Nanobody substitutions against an actinomycete alpha/beta fold hydrolase

The target is an alpha/beta fold hydrolase from Actinomycetes, possibly a single domain of it: GFLAPNREPDRFSALVLVTPSPCYIDDENYRGGFTRDDIDDLLGSLESNYLGWSSSMAPLIMGNPERPELGEELTASFCRTDPAMAQVFARATFLSDNRADLAAVRVPTLILQCAQDAIAPPEVGAFVHAQIAGSRLVTLDATGHCPQLSAPEATAAAITSFVRAAYR

The starting binder is a nanobody, numbered sequentially along its chain: QVQLQESGGGLVQPGGSLRLSCAASGTTIEDLSLGWYRQAPGKERELVASIIGGILPLYAESVEGRFTISRDNVKNTLYLQMNSLKPEDTAMYYCRDKRTNSWGQGTQVTVSS

The two are predicted to dock like this:
């Protein structure tokens, strides 16, 4: 998912964005992946059928159907989450548009994306990279929206390489 | 202009099955974001099933496990397979494209002994 910016933006730090999306909703010049009404239906399903929503969303998010245990783990994690908190988080996430704020990012930034990601298509990662000056875009040899779970070694290696370069 | 035509409704006994069809014209179905909605007398229109982002089927809790949404890109048609029908499923069923906000005229499903 999209990592939140550092809460203390005035401190010197580095930023790692794992499969980020600043805006999920398409517009005339932007491919976010979803229509507004797609998001409205998704949020409505979350409110009225949280368990069904969780079971449908988790495999899509993980994007590794040959490894069903990943989707099952994520489903279990969703089910342990307070549905009211999940609704607030989901609304804030899926209805947000943070595209204009990307140019203000001034810290060294790593952007990790997967070659195939149903939630954050490659066009989104390319957009984030173009908007954050000096950022590094790395496409992992992985699928899905959660490479930290599906490809933990490759994810960790990319982060370690970035951190070492940033502190040299 | 996108046009949507529903069919397949009718009268069925509880426990029965129906398959609704929504034929799309004016564009290819791959360019649409389609869903099924229903409205029972005296109630607000509600989502039944949708294919989000062209790939994710979502269902209302009341139909989960009984209804299946699908599409056939060759026939340019969206389907709703409805199994184990209950009297509570009685409603006018509508097909909608969320990208253009186009609605069909609806097809009536009545589940009654």
């Amino acid at each position: 998912g999209f990592l939140a910016p550092n809460r203390e933006p005035d401190r010197f730090s580095a930023l790692v964005l794992v499969t980020p999306s600043p805006c999920y909703i398409d517009d005339e010049n932007y491919r976010g992946g979803f229509t507004r009404d797609d998001i409205d239906d998704l949020l409505g399903s979350l409110e009225s059928n949280y368990l069904g929503w969780s079971s449908s969303m988790a495999p899509l998010i993980m994007g590794n159907p040959e490894r069903p245990e990943l989707g099952e783990e994520l489903t279990a994690s969703f089910c342990r989450t307070d549905p009211a908190m999940a609704q607030v988080f989901a609304r804030a996430t899926f209805l947000s548009d943070n595209r204009a704020d990307l140019a203000a990012v001034r810290v060294p930034t790593l952007i990790l994306q997967c070659a195939q990601d149903a939630i954050a298509p490659p066009e989104v990662g390319a957009f984030v990279h173009a908007q954050i000056a000096g950022s590094r875009l790395v496409t992992l040899d992985a699928t899905g929206h959660c490479p930290q779970l599906s490809a933990p070694e490759a994810t960790a290696a990319a982060i370690t390489s970035f951190v070492r370069a940033a502190y040299r | 202009q996108v046009q949507l035509q529903e069919s397949g409704g009718g009268l069925v006994q509880p426990g029965g099955s129906l398959r609704l069809s929504c034929a799309a014209s004016g564009t290819t179905i791959e360019d649409l974001s389609l869903g099924w909605y229903r409205q029972a007398p005296g109630k607000e229109r509600e989502l039944v099933a949708s294919i989000i982002g062209g790939i994710l089927p979502l269902y209302a809790e009341s139909v989960e496990g009984r209804f299946t949404i699908s599409r056939d890109n060759v026939k340019n048609t969206l389907y709703l397979q409805m199994n184990s029908l209950k009297p509570e499923d009685t409603a006018m069923y509508y097909c909608r494209d969320k990208r253009t906000n186009s609605w069909g005229q609806g097809t009536q499903v009545t589940v009654s002994s």

All structures and binding effects here are computed, not measured.

If S33R/L56P/K98R is applied to the binder, predicted binding falls sharply. Originally, S33 in CDR1 hydrogen-bonds to target D38, L56 in CDR2 rests against target S56, M57 and L60, and K98 in CDR3 forms salt bridges with target D38 and D41. The variant has no reliable pose, and the loss cannot be assigned to one substitution.

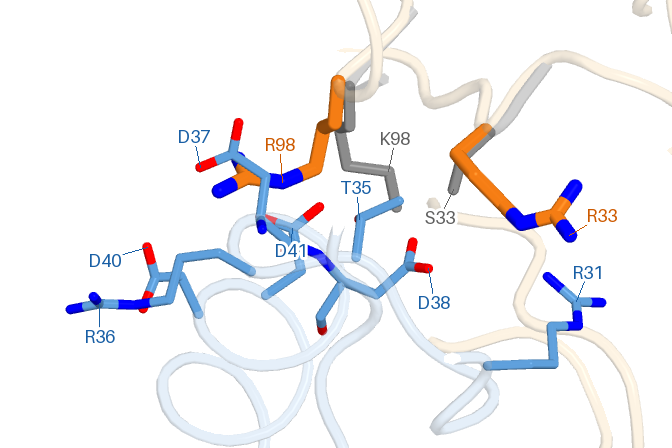
K98R and S33R, laid onto the earlier pose near target D37, D38 and D41, with old side chains gray, new ones orange and target residues blue. These views use one predicted model apiece and draw its polar contacts as dashes; the description keeps to bonds found in a majority of the models.

The binder is altered by L56I, and its modelled grip stays about the same. Isoleucine retains target M57 and L60 but leaves target S56, while binder Y59 loses its backbone hydrogen bond to target N49. Either aliphatic shape seems to suit this nonpolar patch. The starting design remains the running best.

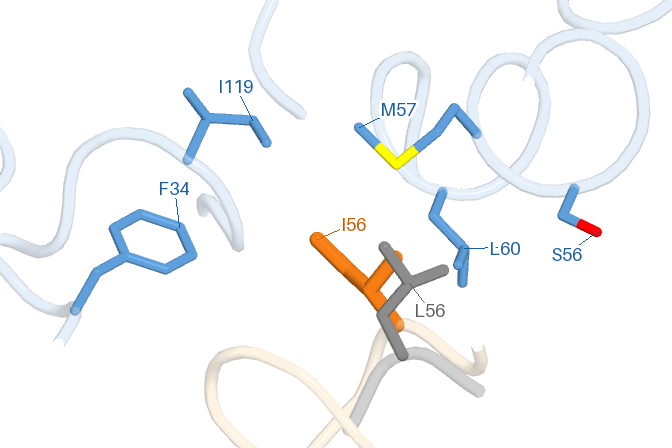
L56I beside target S56, M57 and L60.

With S33K/K98N/R99Q, the prediction is for weaker binding. The variant removes the CDR3 charges that pair K98 with target D38 and D41 and R99 with target D26, and replaces the serine bonded to D38. Losing positive charge opposite an acidic surface is a plausible cause, but no dependable pose confirms it.

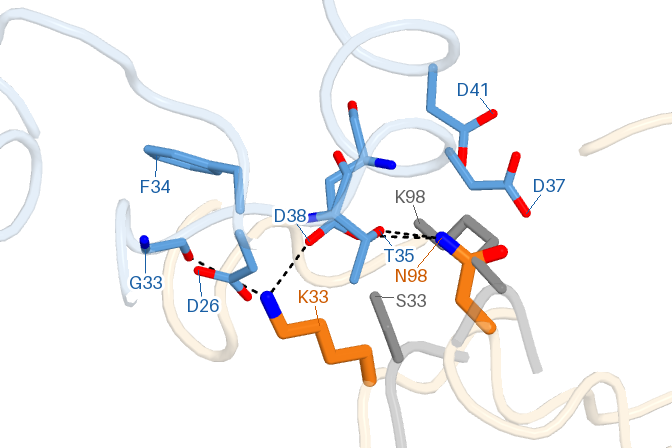
K98N and S33K near target D37, D38 and D41.

The I52V/L56I/L58I variant, set against the running best, is a stronger predicted binder. In CDR2, V52 keeps the contacts with target F34 and D38, I56 trades target S56 for F34, and I58 holds target S45 while exchanging L42 for D41. The backbone of binder G53 gains a hydrogen bond to target D38. These beta-branched residues may seat the loop better, though none can be credited individually. This variant becomes the running best.

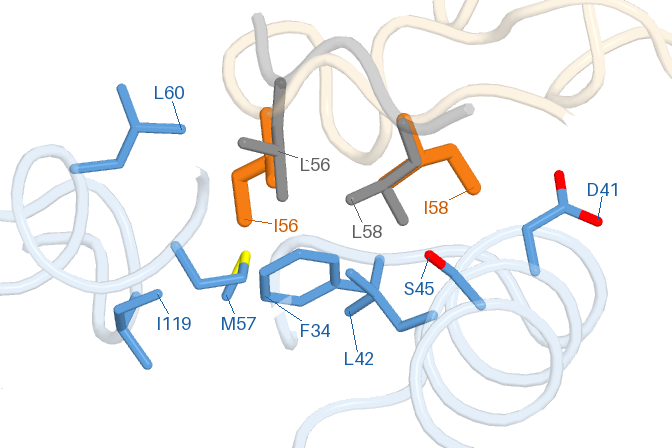
L56I and L58I among target F34, D41, S45, M57 and L60.

Applying P57F lowers predicted binding. This CDR2 proline only grazes target L60, and phenylalanine finds no lasting contact. Proline may matter more for restraining the loop than for touching the target.

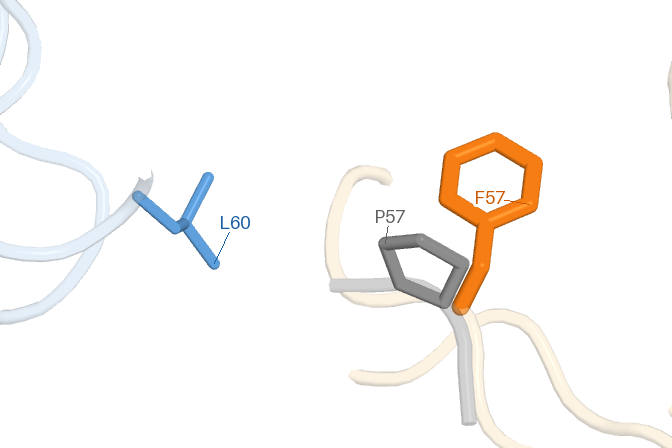
P57F near target L60.

The binder receives S33N, and its computed hold is essentially unchanged. The hydrogen bond to target D38 fades to a marginal contact. Binder P57 gains a backbone hydrogen bond to target S56, and framework E64 meets target G52. Meanwhile binder L47 leaves target D41, V52 leaves target F34, and R96 loses its salt bridge to target D37. The changes appear to cancel, and serine stays.

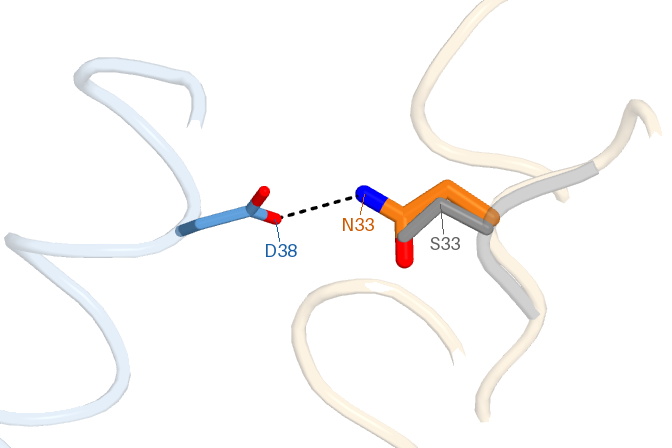
S33N beside target D38, with the old binder laid onto the new pose.

For V52F/G53R/R96N, the prediction is much weaker binding. The substitutions enlarge the valine lying against target F34 and D38, replace the glycine bonded to D38, and remove a CDR3 salt bridge to target D37. No credible pose emerges, so crowding and lost charge both remain possible causes.

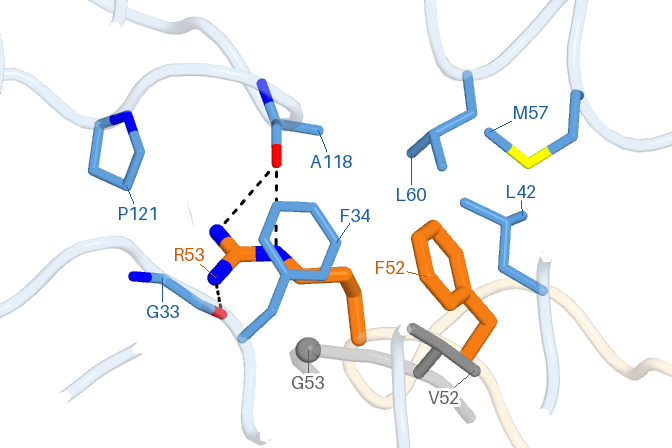
V52F and G53R near target G33, F34, L42 and A118.

Compared with the running best, I55W/P57L/R99Y is expected to bind far more weakly. Beforehand, I55 in CDR2 contacts target A118 and P57 skims target L60. R99 pairs with target D26, bonds to the backbone of target G33 and touches T35, though it lies near the like-charged target R31. The variant cannot be placed reliably; added bulk, a looser loop or the missing charge could each contribute.

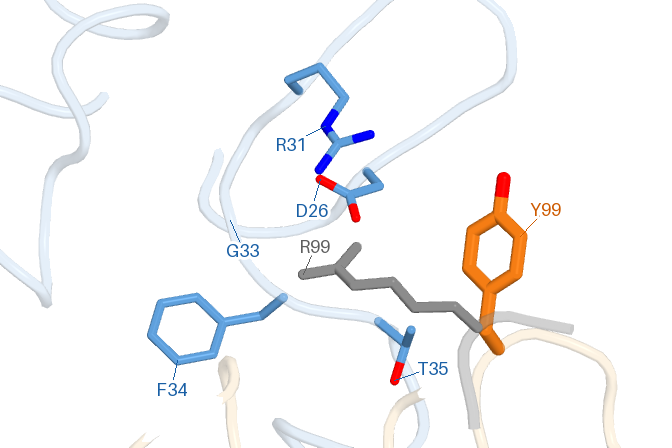
R99Y near target D26, R31, G33 and T35.

If T28P is introduced, predicted binding stays flat. Neither threonine nor proline at this CDR1 position makes steady contact with the target, which probably explains the indifference. The substitution is not kept.

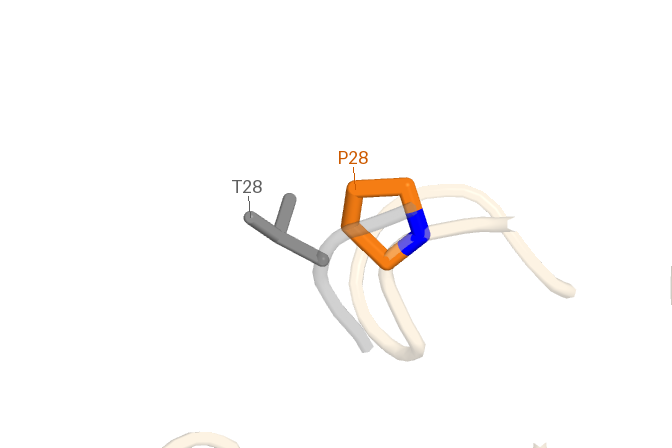
T28P, with no target residue close enough to be drawn.

The binder is changed by G53Q/K98L/R99M, and its modelled grip loosens greatly. Glutamine replaces the glycine bonded to target D38, and nonpolar side chains replace the salt-bridge partners of target D26, D38 and D41. Such side chains offer carboxylates little, but no convincing pose results and the three effects cannot be separated.

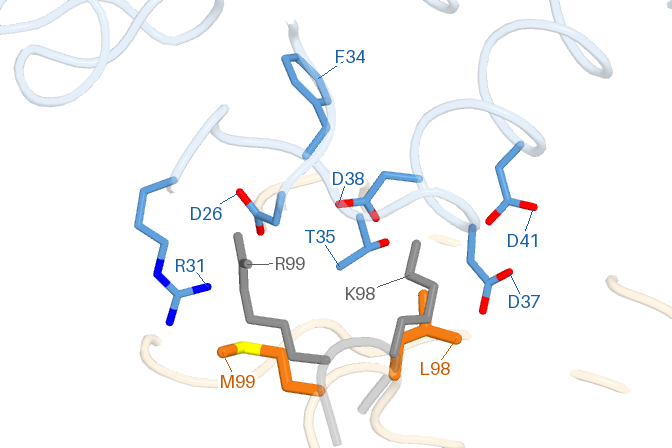
K98L and R99M near target D26, D38 and D41.

In the case of V52S, predicted binding is about the same. Serine keeps target D38 and exchanges target F34 for L42, while binder E64 loses its hydrogen bond to target N49. The position apparently tolerates a small polar group, but valine is retained.

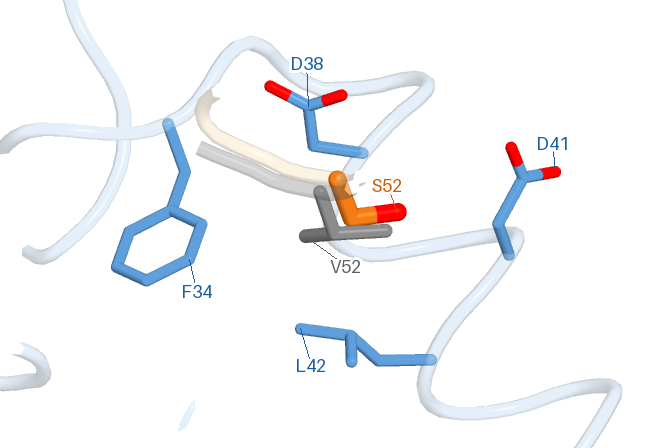
V52S among target F34, D38 and L42.

The V52Y variant, set against the running best, is a far weaker predicted binder. Valine fits against target F34 and D38, whereas tyrosine yields no trustworthy pose. Since isoleucine, valine and serine are all accommodated, and the variant containing phenylalanine also fares badly, the space is probably too tight for an aromatic ring.

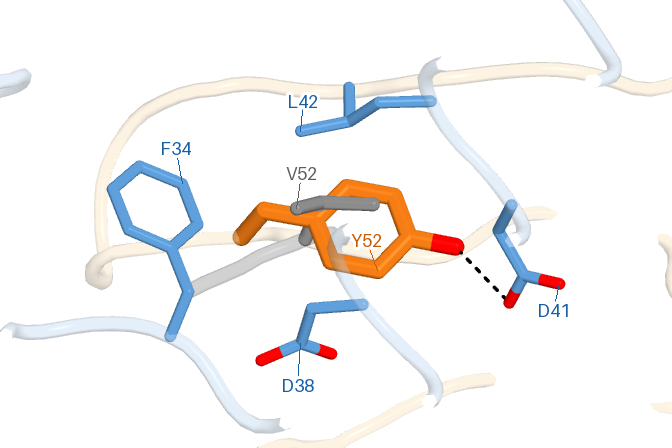
V52Y among target F34, D38, D41 and L42.

When S33R is applied alone, predicted binding rises. The hydrogen bond to target D38 becomes a salt bridge. The contacts gained and lost elsewhere match those seen with S33N, which brought no benefit, so the charge pair is the likely source of the gain. The poor showing of S33R/L56P/K98R therefore probably involves its other substitutions. S33R joins the running best.

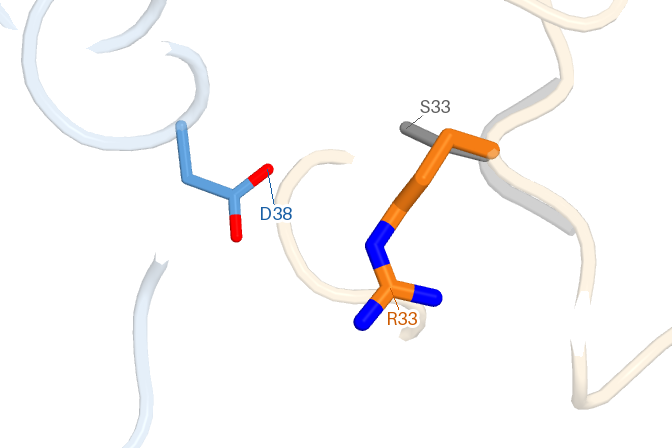
S33R beside target D38, with the old binder laid onto the new pose.

The binder is altered by G53M, and its computed hold weakens greatly. Glycine bonds to target D38 through its backbone, and methionine leaves the binder without a well-defined pose. A nonpolar side chain may be a poor match for the nearby carboxylate and backbone groups.

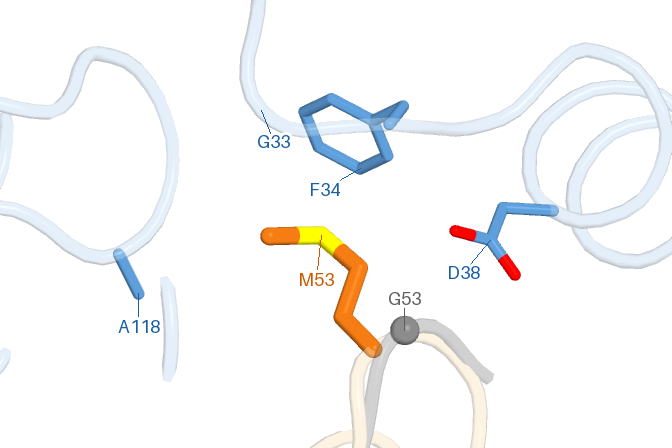
G53M near target G33, F34, D38 and A118.

With G53H/I56M/Y59H, the prediction is for weaker binding. H53 touches and hydrogen-bonds to both target D38 and target G33, the latter through its backbone. M56 keeps target L42, M57 and L60, loses F34, and adds target W53 and S56. H59 preserves the backbone bond to target N49, and binder I55 reaches target L60. These contacts do not explain the decline.

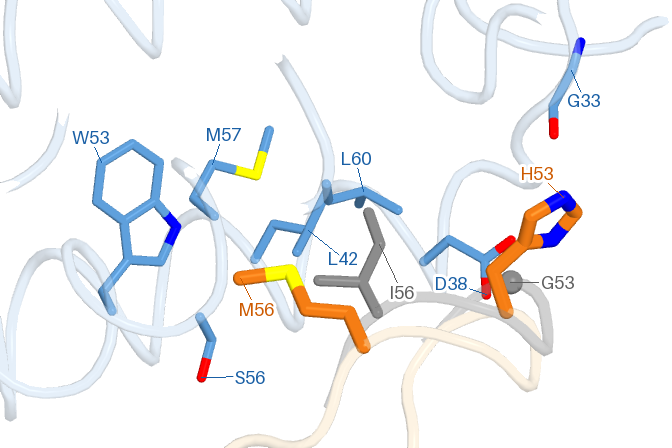
I56M and G53H near target G33, D38, W53, M57 and L60.

Relative to the running best, G53K is a stronger predicted binder. In place of glycine's backbone bond to target D38, lysine lies along target F34 and D38 and hydrogen-bonds to the backbones of target G33 and A118. Binder I55 shifts from target A118 to L60, and I56 leaves target F34. Methionine is similarly long, so lysine's ammonium tip probably makes the difference. Arginine, glutamine and histidine appear here only in combinations that fare worse, leaving their own effects unknown. G53K is kept.

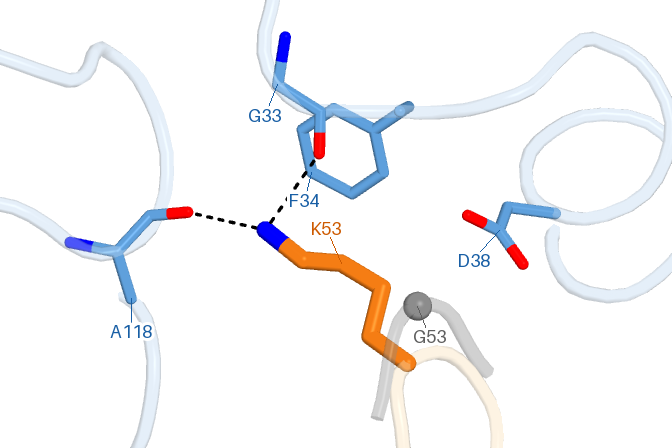
G53K among target G33, F34, D38 and A118.

The best design overall carries S33R/I52V/G53K/L56I/L58I. It has a confidently modelled interface and is predicted to bind far better than the start. Its sequence is: QVQLQESGGGLVQPGGSLRLSCAASGTTIEDLRLGWYRQAPGKERELVASIVKGIIPIYAESVEGRFTISRDNVKNTLYLQMNSLKPEDTAMYYCRDKRTNSWGQGTQVTVSS

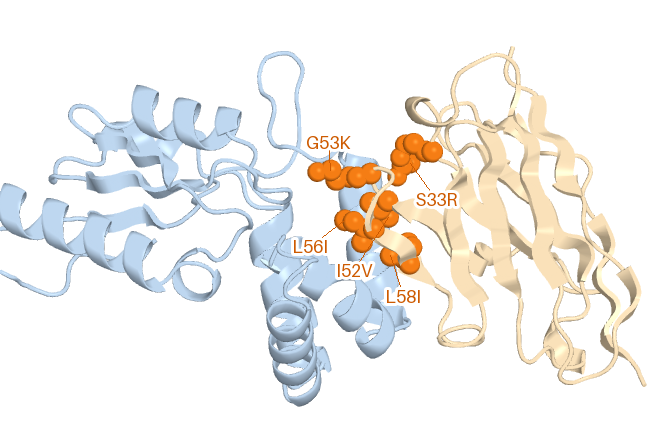
The whole final complex, with the target pale blue, the binder pale orange and side chains that differ from the start as orange spheres.

The predictions favor positive charge opposite the target's acidic helix. Binder R33 forms salt bridges with target D38 and D41, and K98 with D41. At binder position 53 they favor lysine, which reaches the backbones of target G33 and A118.

CDR2 carries most of the remaining interface, chiefly through aliphatic side chains. Position 52 suits a compact residue against target D38 and L42. Isoleucines at 55 and 56 together cover target L42, M57 and L60, and I58 meets target D41 and S45. Binder P57 and Y59 supply backbone hydrogen bonds to target S56 and N49, while framework E61 and E64 also engage N49.

The predictions disfavor an aromatic ring at binder position 52, methionine at 53 and phenylalanine in place of P57. Every variant replacing K98 or R99 also fares worse, so both are prudent to keep, although neither is tested alone.